Q: The target is an mRNA interferase from Bacillota, or possibly one domain of it: MIENIVRGEIYIADLDPCIGSEQGGIRPVVIIQNNTGNRFSTTTIVAPITTKLGKAYLPTHLVINKRTGIYKKSMILLEQIRIIDKSRLLEKLSILEDQEIDLMDRSLRISVGLN

The starting binder is a nanobody, numbered sequentially rather than by an antibody scheme: QVQLVEYGGGSVQAGGYLRLSCVASGSIDDIIWEGWYRQAPGKERELVASILDGGSTNYADSVKGRFTISRDNAKNTVYLQMNSLKPEDTAVYYCAALAAFRGYISYWGQGTQVTVSS

Predicted complex (target, then binder):
């Protein structure tokens, strides 16, 4: 099982089974949980990543460019956060840059209604 | 779209070996991750081994040192070499792939039976 995860890392995760409109399947996710939780909990909090850039833009979407492990320009859907068991994490794929973490933090505040 | 077909399943005695193949066809250039899952009767499926596009591999603890995943890009084939097989390795083995094509889309093969007898 994957251990020693860090906020801002991107993993491939198996999100099945899911119900209704939940994002399912094997897909990349970014770790958004604080690192104390990441160290001591069996669970973490993630947001999914898509390459479908034709969706209606929302202030909770963060575009990230290609890099090692991220094959195409992609979008993090910070309105779709989810708790998962760490066993759903399959493989480390990449990591966010510091500037992207700052942008992610702004989008997360909007997503959960914080100032 | 991607199609995955598994080959190489069968019956073998404990201590034996098998080599599974997963042949990918279709829009395979966008595959970034491939893995082997298995599902025994009455159990949930589990990831056994996986390989990233860059070649990094991962293994379940139950198979480390006995199983090896590898990829032949010329044949668009991922292999699972299974050595020192045990009865508890008996399962249907599935190939899975993640493609970064018009979203992130996962694909599954139909599965191949592996039976290890005492």
């Amino acid at each position: 099982m994957i251990e020693n995860i860090v906020r801002g890392e991107i993993y491939i995760a198996d999100l099945d089974p899911c119900i209704g409109s939940e994002q399912g399947g094997i897909r990349p996710v970014v770790i958004i949980q604080n690192n104390t939780g990441n160290r001591f909990s069996t669970t973490t909090i993630v947001a999914p990543i898509t390459t479908k850039l034709g969706k209606a833009y929302l202030p909770t979407h963060l575009v990230i460019n290609k890099r090692t492990g991220i094959y195409k320009k992609s979008m993090i859907l910070l309105e779709q956060i989810r708790i998962i068991d760490k066993s759903r994490l399959l493989e480390k794929l990449s990591i966010l840059e510091d500037q992207e973490i700052d942008l992610m933090d702004r989008s997360l505040r909007i997503s959960v209604g914080l100032n | 779209q991607v199609q995955l077909v598994e080959y190489g399943g069968g019956s073998v005695q404990a201590g034996g070996y098998l080599r599974l193949s997963c042949v990918a066809s279709g829009s395979i250039d966008d595959i970034i991750w491939e893995g082997w899952y298995r599902q025994a009767p009455g159990k949930e499926r589990e990831l056994v081994a996986s390989i990233l596009d860059g070649g990094s591999t991962n293994y379940a603890d139950s198979v480390k040192g006995r199983f090896t995943i590898s990829r032949d890009n010329a044949k668009n084939t991922v292999y699972l070499q299974m050595n020192s097989l045990k009865p508890e390795d008996t399962a249907v083995y599935y190939c899975a792939a993640l493609a970064a094509f018009r979203g992130y889309i996962s694909y599954w093969g139909q599965g191949t039976q592996v039976t290890v007898s005492s």

Where do they meet?

A: The structures and binding outcomes here are all computed, and none has been measured. The site combines a hydrophobic patch on the target's strands (Ile12, Ile26, Leu90), the acidic Asp14 and Glu91, and a region around Pro28, Thr51 and Tyr71. The binder covers it with all three CDR loops and part of its framework.

Q: Round one is A100P, in CDR3. What is the expected affinity change?

A: None to speak of. The binder's Ala100 rests against target Tyr71, whereas proline meets Lys72 and makes a backbone hydrogen bond to Thr51. Binder Gly103 also gains one to target Arg27. These changes seem to balance out, and the starting sequence remains the working design.

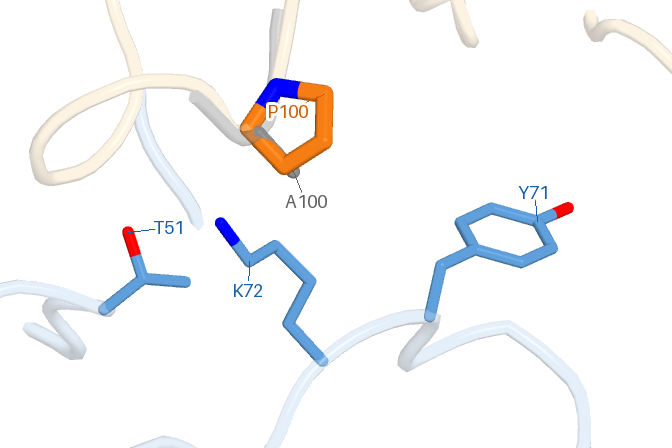
A100P beside target Thr51, Tyr71 and Lys72, with the old side chain gray, the new one orange and target residues blue. Dashes in these pictures mark polar contacts in a single prediction; only those that persist from model to model count as bonds in the text.

Q: Would D30V and W33I in CDR1, with S50V in CDR2, be worth keeping?

A: No, predicted binding declines, and no reliable complex emerges. Binder Asp30 only grazes target Tyr71, but Trp33 covers Ile12, Ile26, Leu90 and Glu91, and Ser50 hydrogen-bonds to Glu91. Isoleucine offers less surface and valine has no hydroxyl, so either could be responsible.

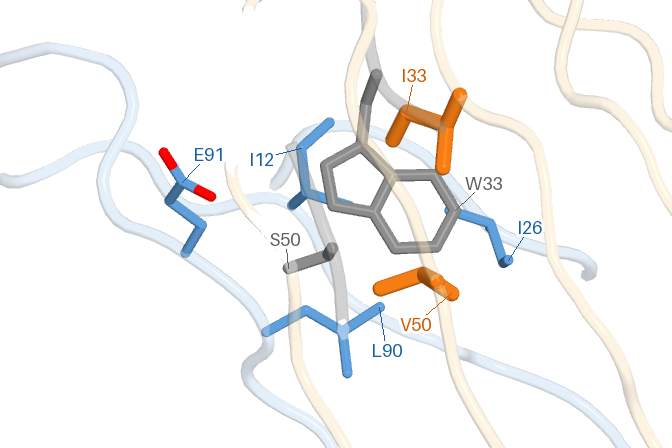
W33I and S50V near target Ile12, Ile26, Leu90 and Glu91.

Q: Is the D30E, W33V, S50I variant a stronger binder?

A: No, it is predicted to be weaker, with an uncertain pose. Glutamate preserves the charge at binder position 30, but the large ring and the hydroxyl disappear again, which may matter more.

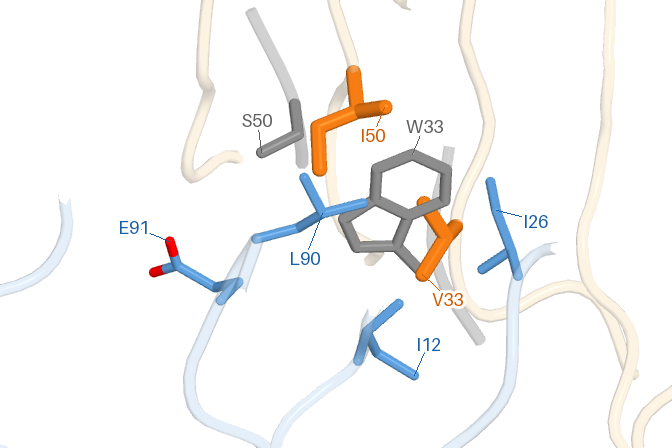
W33V and S50I near target Ile12, Ile26, Leu90 and Glu91.

Q: Does W33F alone weaken the interaction?

A: Yes, it is expected to, and the binder no longer docks convincingly. This isolates position 33, where an aromatic ring alone appears insufficient. Tryptophan's larger double ring is probably needed to span the target's hydrophobic patch.

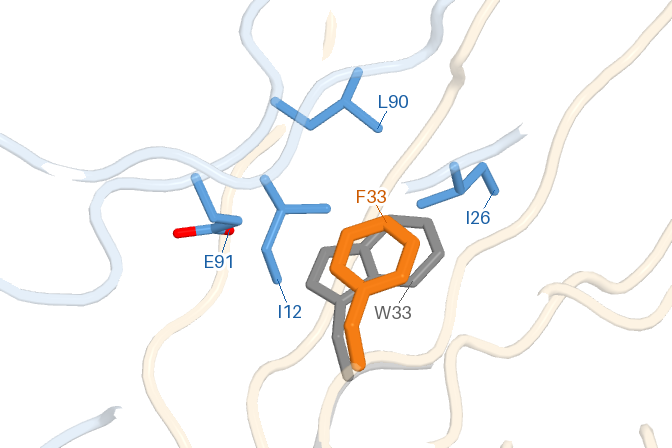
W33F near target Ile12, Ile26, Leu90 and Glu91.

Q: What affinity change is expected from L98Y, F101Y and S106R, all in CDR3?

A: A predicted decrease, with no dependable pose. Binder Leu98 fits against target Ile12, Ile26 and Arg27, Ser106 adjoins Ile26, and Phe101 skims Thr51. Larger, more polar groups may crowd the surface around Ile26, though no single edit can be blamed.

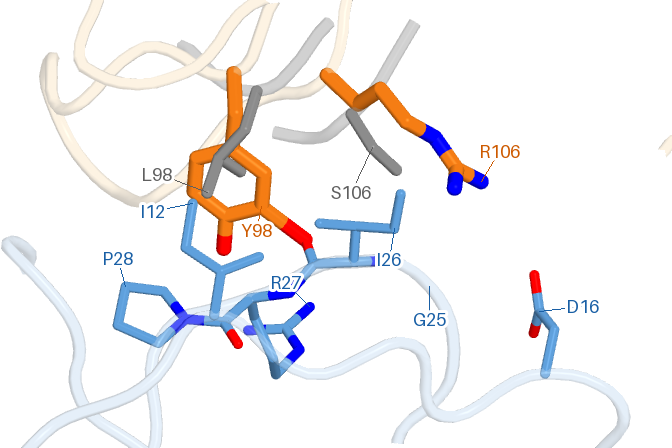
L98Y and S106R near target Ile12, Ile26, Arg27 and Pro28.

Q: Would F101N with Y104W be worth adopting?

A: No, computed binding declines and the placement becomes uncertain. Binder Phe101 is peripheral, while Tyr104 nestles among target Pro28, Ile49, Thr50 and Thr51. Tryptophan may be too bulky there, but the asparagine could also contribute.

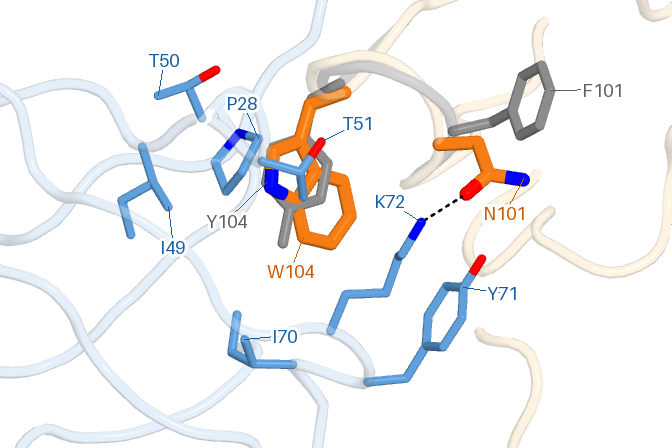
Y104W and F101N near target Pro28, Ile49, Thr50 and Thr51.

Q: Does G54S in CDR2, with A99S in CDR3, make a stronger binder?

A: Yes, stronger in the prediction, and both edits enter the working design. Neither position holds a steady target contact before or after. However, binder Ala100 and Tyr104 gain backbone hydrogen bonds to target Thr51 and Arg27, respectively, suggesting that one or both serines help position CDR3.

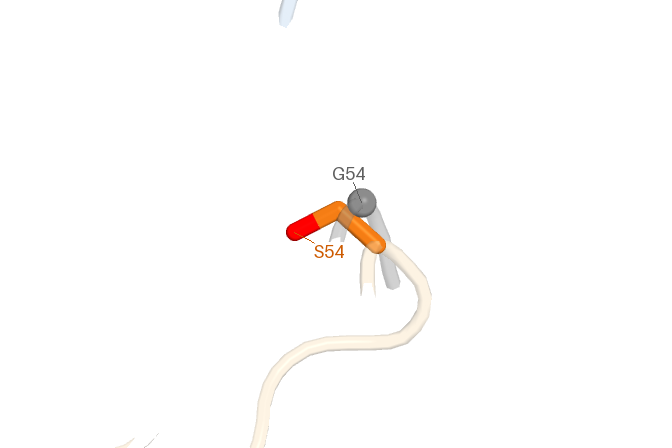
G54S, with no target residue close enough to draw.

Q: Does L52F, in CDR2, weaken the interaction?

A: Yes, it is predicted to. Binder Leu52 contacts target Glu91, and phenylalanine also reaches Ile12 and Leu93. New hydrogen bonds run from binder Trp33 to Glu91 and Asp53 to Tyr71, but binder Tyr37 loses its bond to target Asp14, and Leu98 leaves Arg27. The ring may shift the binder, costing more than it adds.

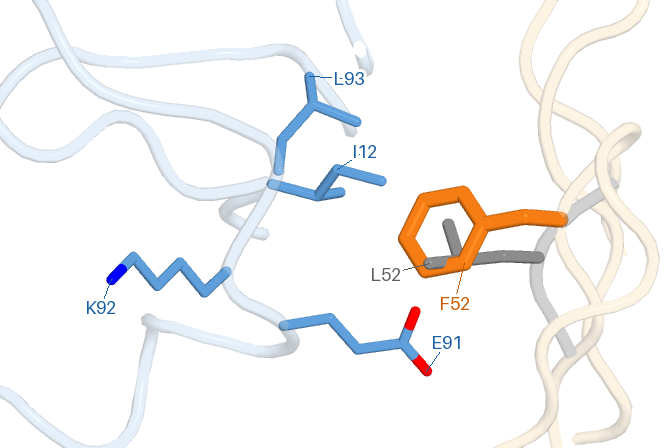
L52F near target Ile12, Glu91, Lys92 and Leu93.

Q: What is the expected affinity change for Y59M, in CDR2?

A: Essentially none, so the working design keeps Tyr59. Neither side chain consistently touches the target, which probably explains the tolerance.

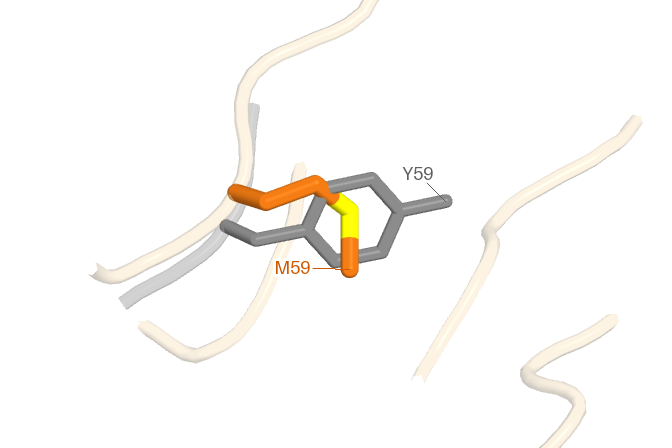
Y59M, with no target residue close enough to draw.

Q: Would W33V with N58K in CDR2 be worth keeping?

A: No, predicted binding declines sharply, leaving no credible pose. Binder Asn58 only brushes target Leu90 and Glu91, whereas Trp33 covers Ile12, Ile26 and Leu90. Given W33F, losing tryptophan is the likelier cause.

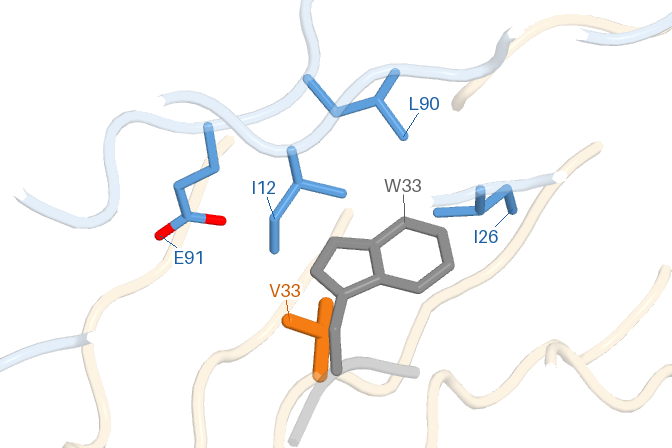
W33V near target Ile12, Ile26, Leu90 and Glu91.

Q: Is the L52D, Y59S variant a stronger binder?

A: No, it is predicted to be far weaker, and its pose is unresolved. Aspartate would replace the leucine lying against target Glu91, plausibly setting two negative charges against each other. Binder position 59 has no steady contact, though its serine could act indirectly.

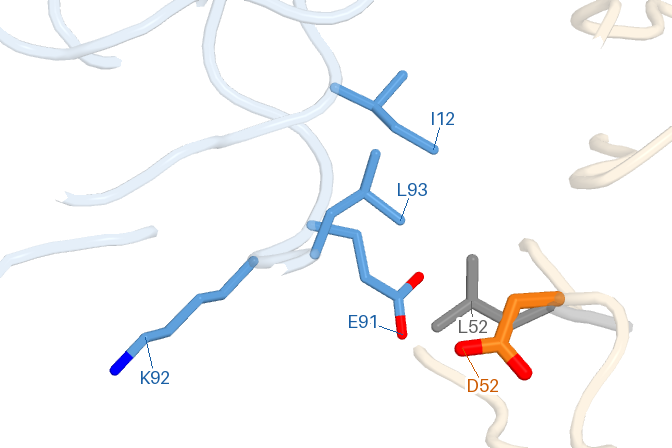
L52D, laid onto the earlier design's pose, near target Ile12, Glu91, Lys92 and Leu93.

Q: Does R102G, in CDR3, weaken the interaction?

A: No, the modelled interaction tightens, and the edit joins the working design. Binder Arg102 grazes target Thr51, and glycine grazes Thr51 and Lys52, so the contacts explain little. Glycine may ease the loop's turn, or removing a positive charge near target Lys52 may help.

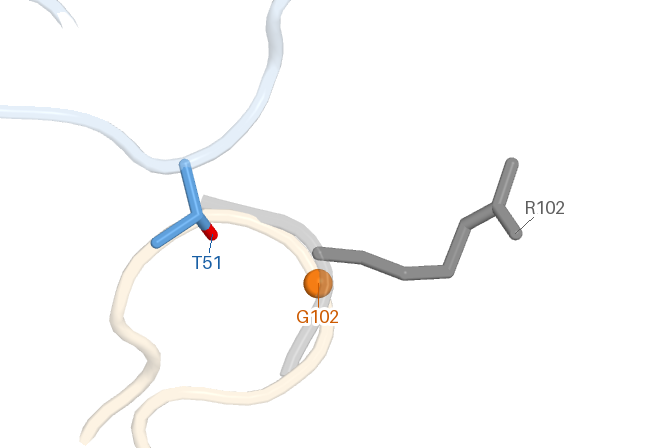
R102G beside target Thr51.

Q: What affinity change is expected for Y104M?

A: A predicted decrease. Methionine retains the contacts with target Pro28, Thr50 and Thr51 and adds a backbone hydrogen bond to Thr51, but loses Ile49 and the backbone bond to Arg27. Tyrosine's flat ring seems to fit this recess better than a flexible chain.

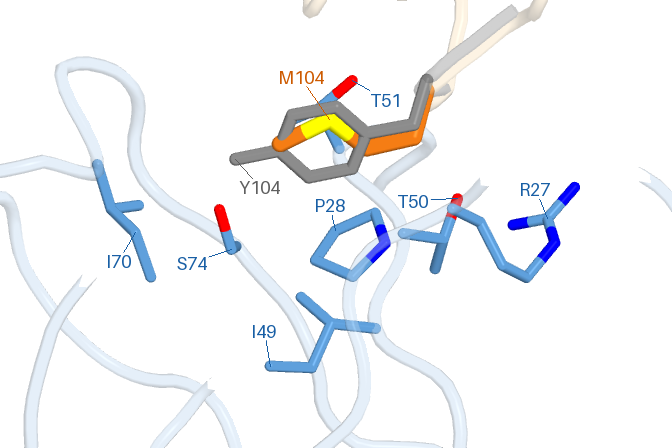
Y104M near target Arg27, Pro28, Ile49, Thr50 and Thr51.

Q: Would S50K with A96I in CDR3 be worth adopting?

A: No, computed binding falls steeply, with no trustworthy complex. Lysine might seem suited to target Glu91, but it may not fit where the small Ser50 makes its hydrogen bond. Isoleucine also adds bulk where binder Ala96 just reaches target Ile26, so the cause is unclear.

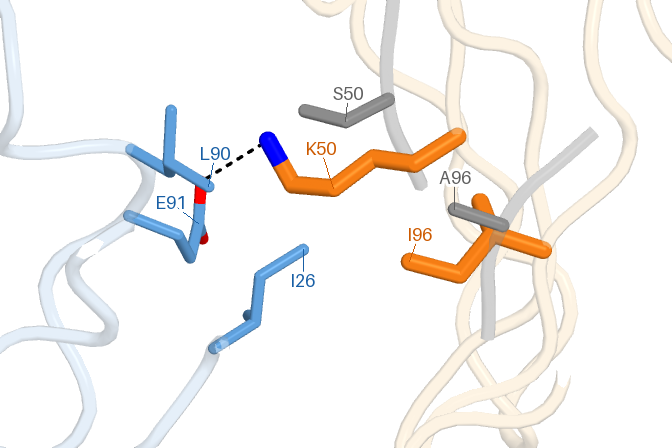
S50K and A96I near target Ile26, Leu90 and Glu91.

Q: Does A100P make the current working design a stronger binder?

A: No, it is predicted to bind about as well, so alanine stays. The binder's backbone already bonds to target Thr51 here. Proline preserves that and touches Lys72, while binder Tyr104 settles against target Arg27, with no evident benefit.

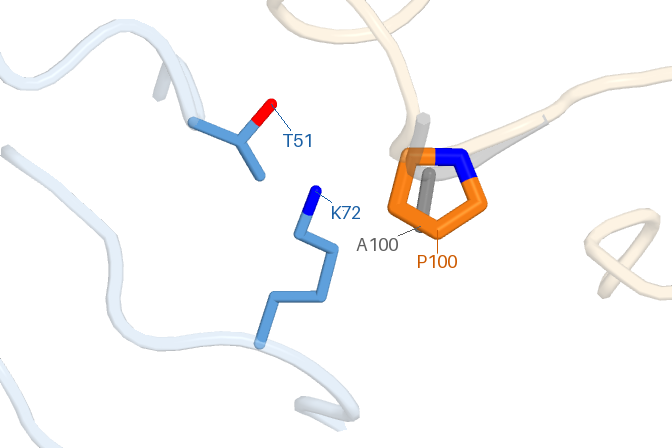
A100P beside target Thr51 and Lys72.

Q: Does F101A weaken the interaction?

A: No, the predicted interaction tightens, and the working design takes the edit. Binder Phe101 only skims target Thr51 and Lys72, and alanine still skims Thr51. No new contact explains the gain; shedding a little-used ring may let CDR3 settle.

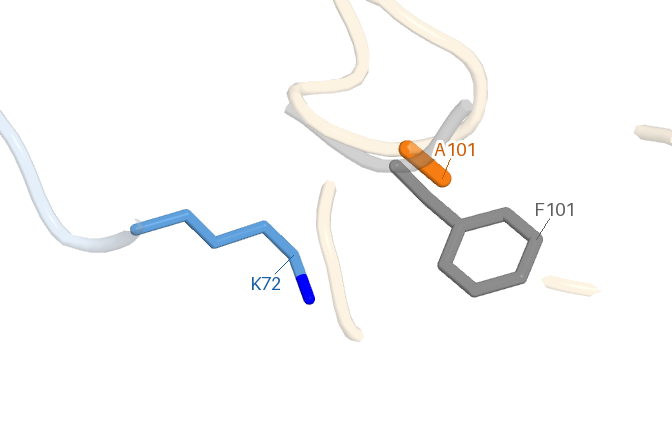
F101A near target Lys72.

Q: What is the expected affinity change for D53V and N58K in CDR2, with I105T in CDR3?

A: A large predicted increase, and all three are carried forward. Binder Val53 keeps aspartate's contact with target Tyr71, offering the ring a nonpolar partner. Lys58 preserves the hydrogen bond that Asn58 now makes to the target's Leu90 backbone and also lies against Glu91, where positive charge may help. Binder position 105 has no steady contact either way, while Leu98 newly reaches target Pro28. The credit cannot be divided among the edits.

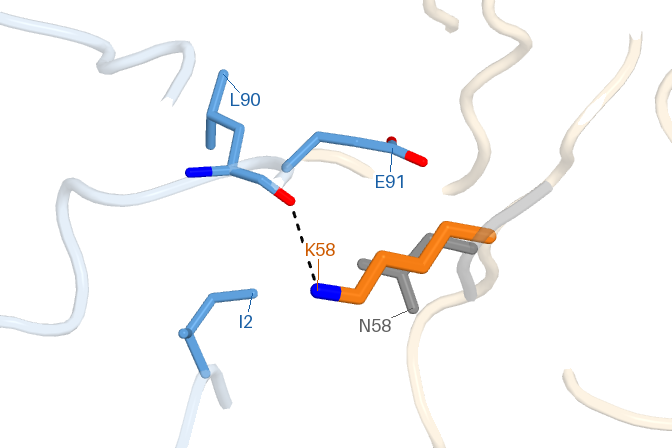
N58K near target Ile2, Leu90 and Glu91.

Q: Would W33T, A100G and G102R be worth keeping?

A: No, predicted binding declines greatly, and no convincing pose remains. Threonine cannot match Trp33's coverage of target Ile12, Ile26 and Leu90. Glycine may loosen the loop where binder Ala100 meets target Thr51 and Lys72, and arginine reverses a favorable edit. Any of these could contribute.

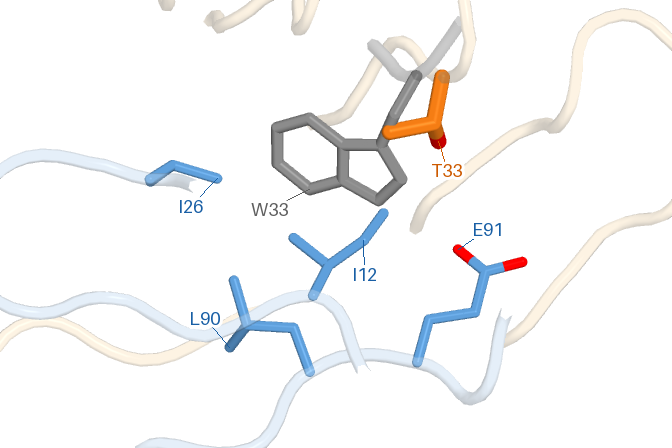
W33T near target Ile12, Ile26, Leu90 and Glu91.

Q: Which design is best overall?

A: The one carrying D53V, G54S, N58K, A99S, F101A, R102G and I105T. It has a confidently modelled interface and far stronger predicted binding than the start.

Its sequence is: QVQLVEYGGGSVQAGGYLRLSCVASGSIDDIIWEGWYRQAPGKERELVASILVSGSTKYADSVKGRFTISRDNAKNTVYLQMNSLKPEDTAVYYCAALSAAGGYTSYWGQGTQVTVSS

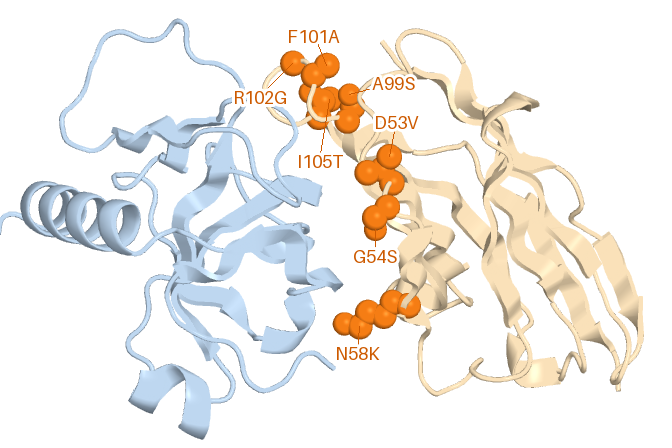
The final complex, with the target pale blue, the binder pale orange and side chains that differ from the start as orange spheres.

Q: What does this target want from a binder?

A: The predictions favor hydrophobic cover for the target's Ile12, Ile26 and Leu90, supplied by binder Trp33 and Leu98 with framework Leu47 and Trp108. Around target Pro28 and Ile49 they favor Tyr104's ring, with the CDR3 backbone bonding to Arg27, Thr50 and Thr51. Small residues suit binder positions 101 and 102.

Charged sites have polar partners in the best design. Target Asp14 pairs with binder Tyr37 and Arg45, target Glu91 with Ser50's hydroxyl and the neighboring Lys58, and target Lys72 with Asp30. Nonpolar Ile32 and Val53 meet target Tyr71.

The predictions argue against shrinking binder Trp33, replacing Tyr104 with methionine or enlarging Leu52 to phenylalanine. Replacing Ser50, putting an acid at 52 and adding bulk at 98, 104 or 106 also look unfavorable, though those appear only alongside other edits.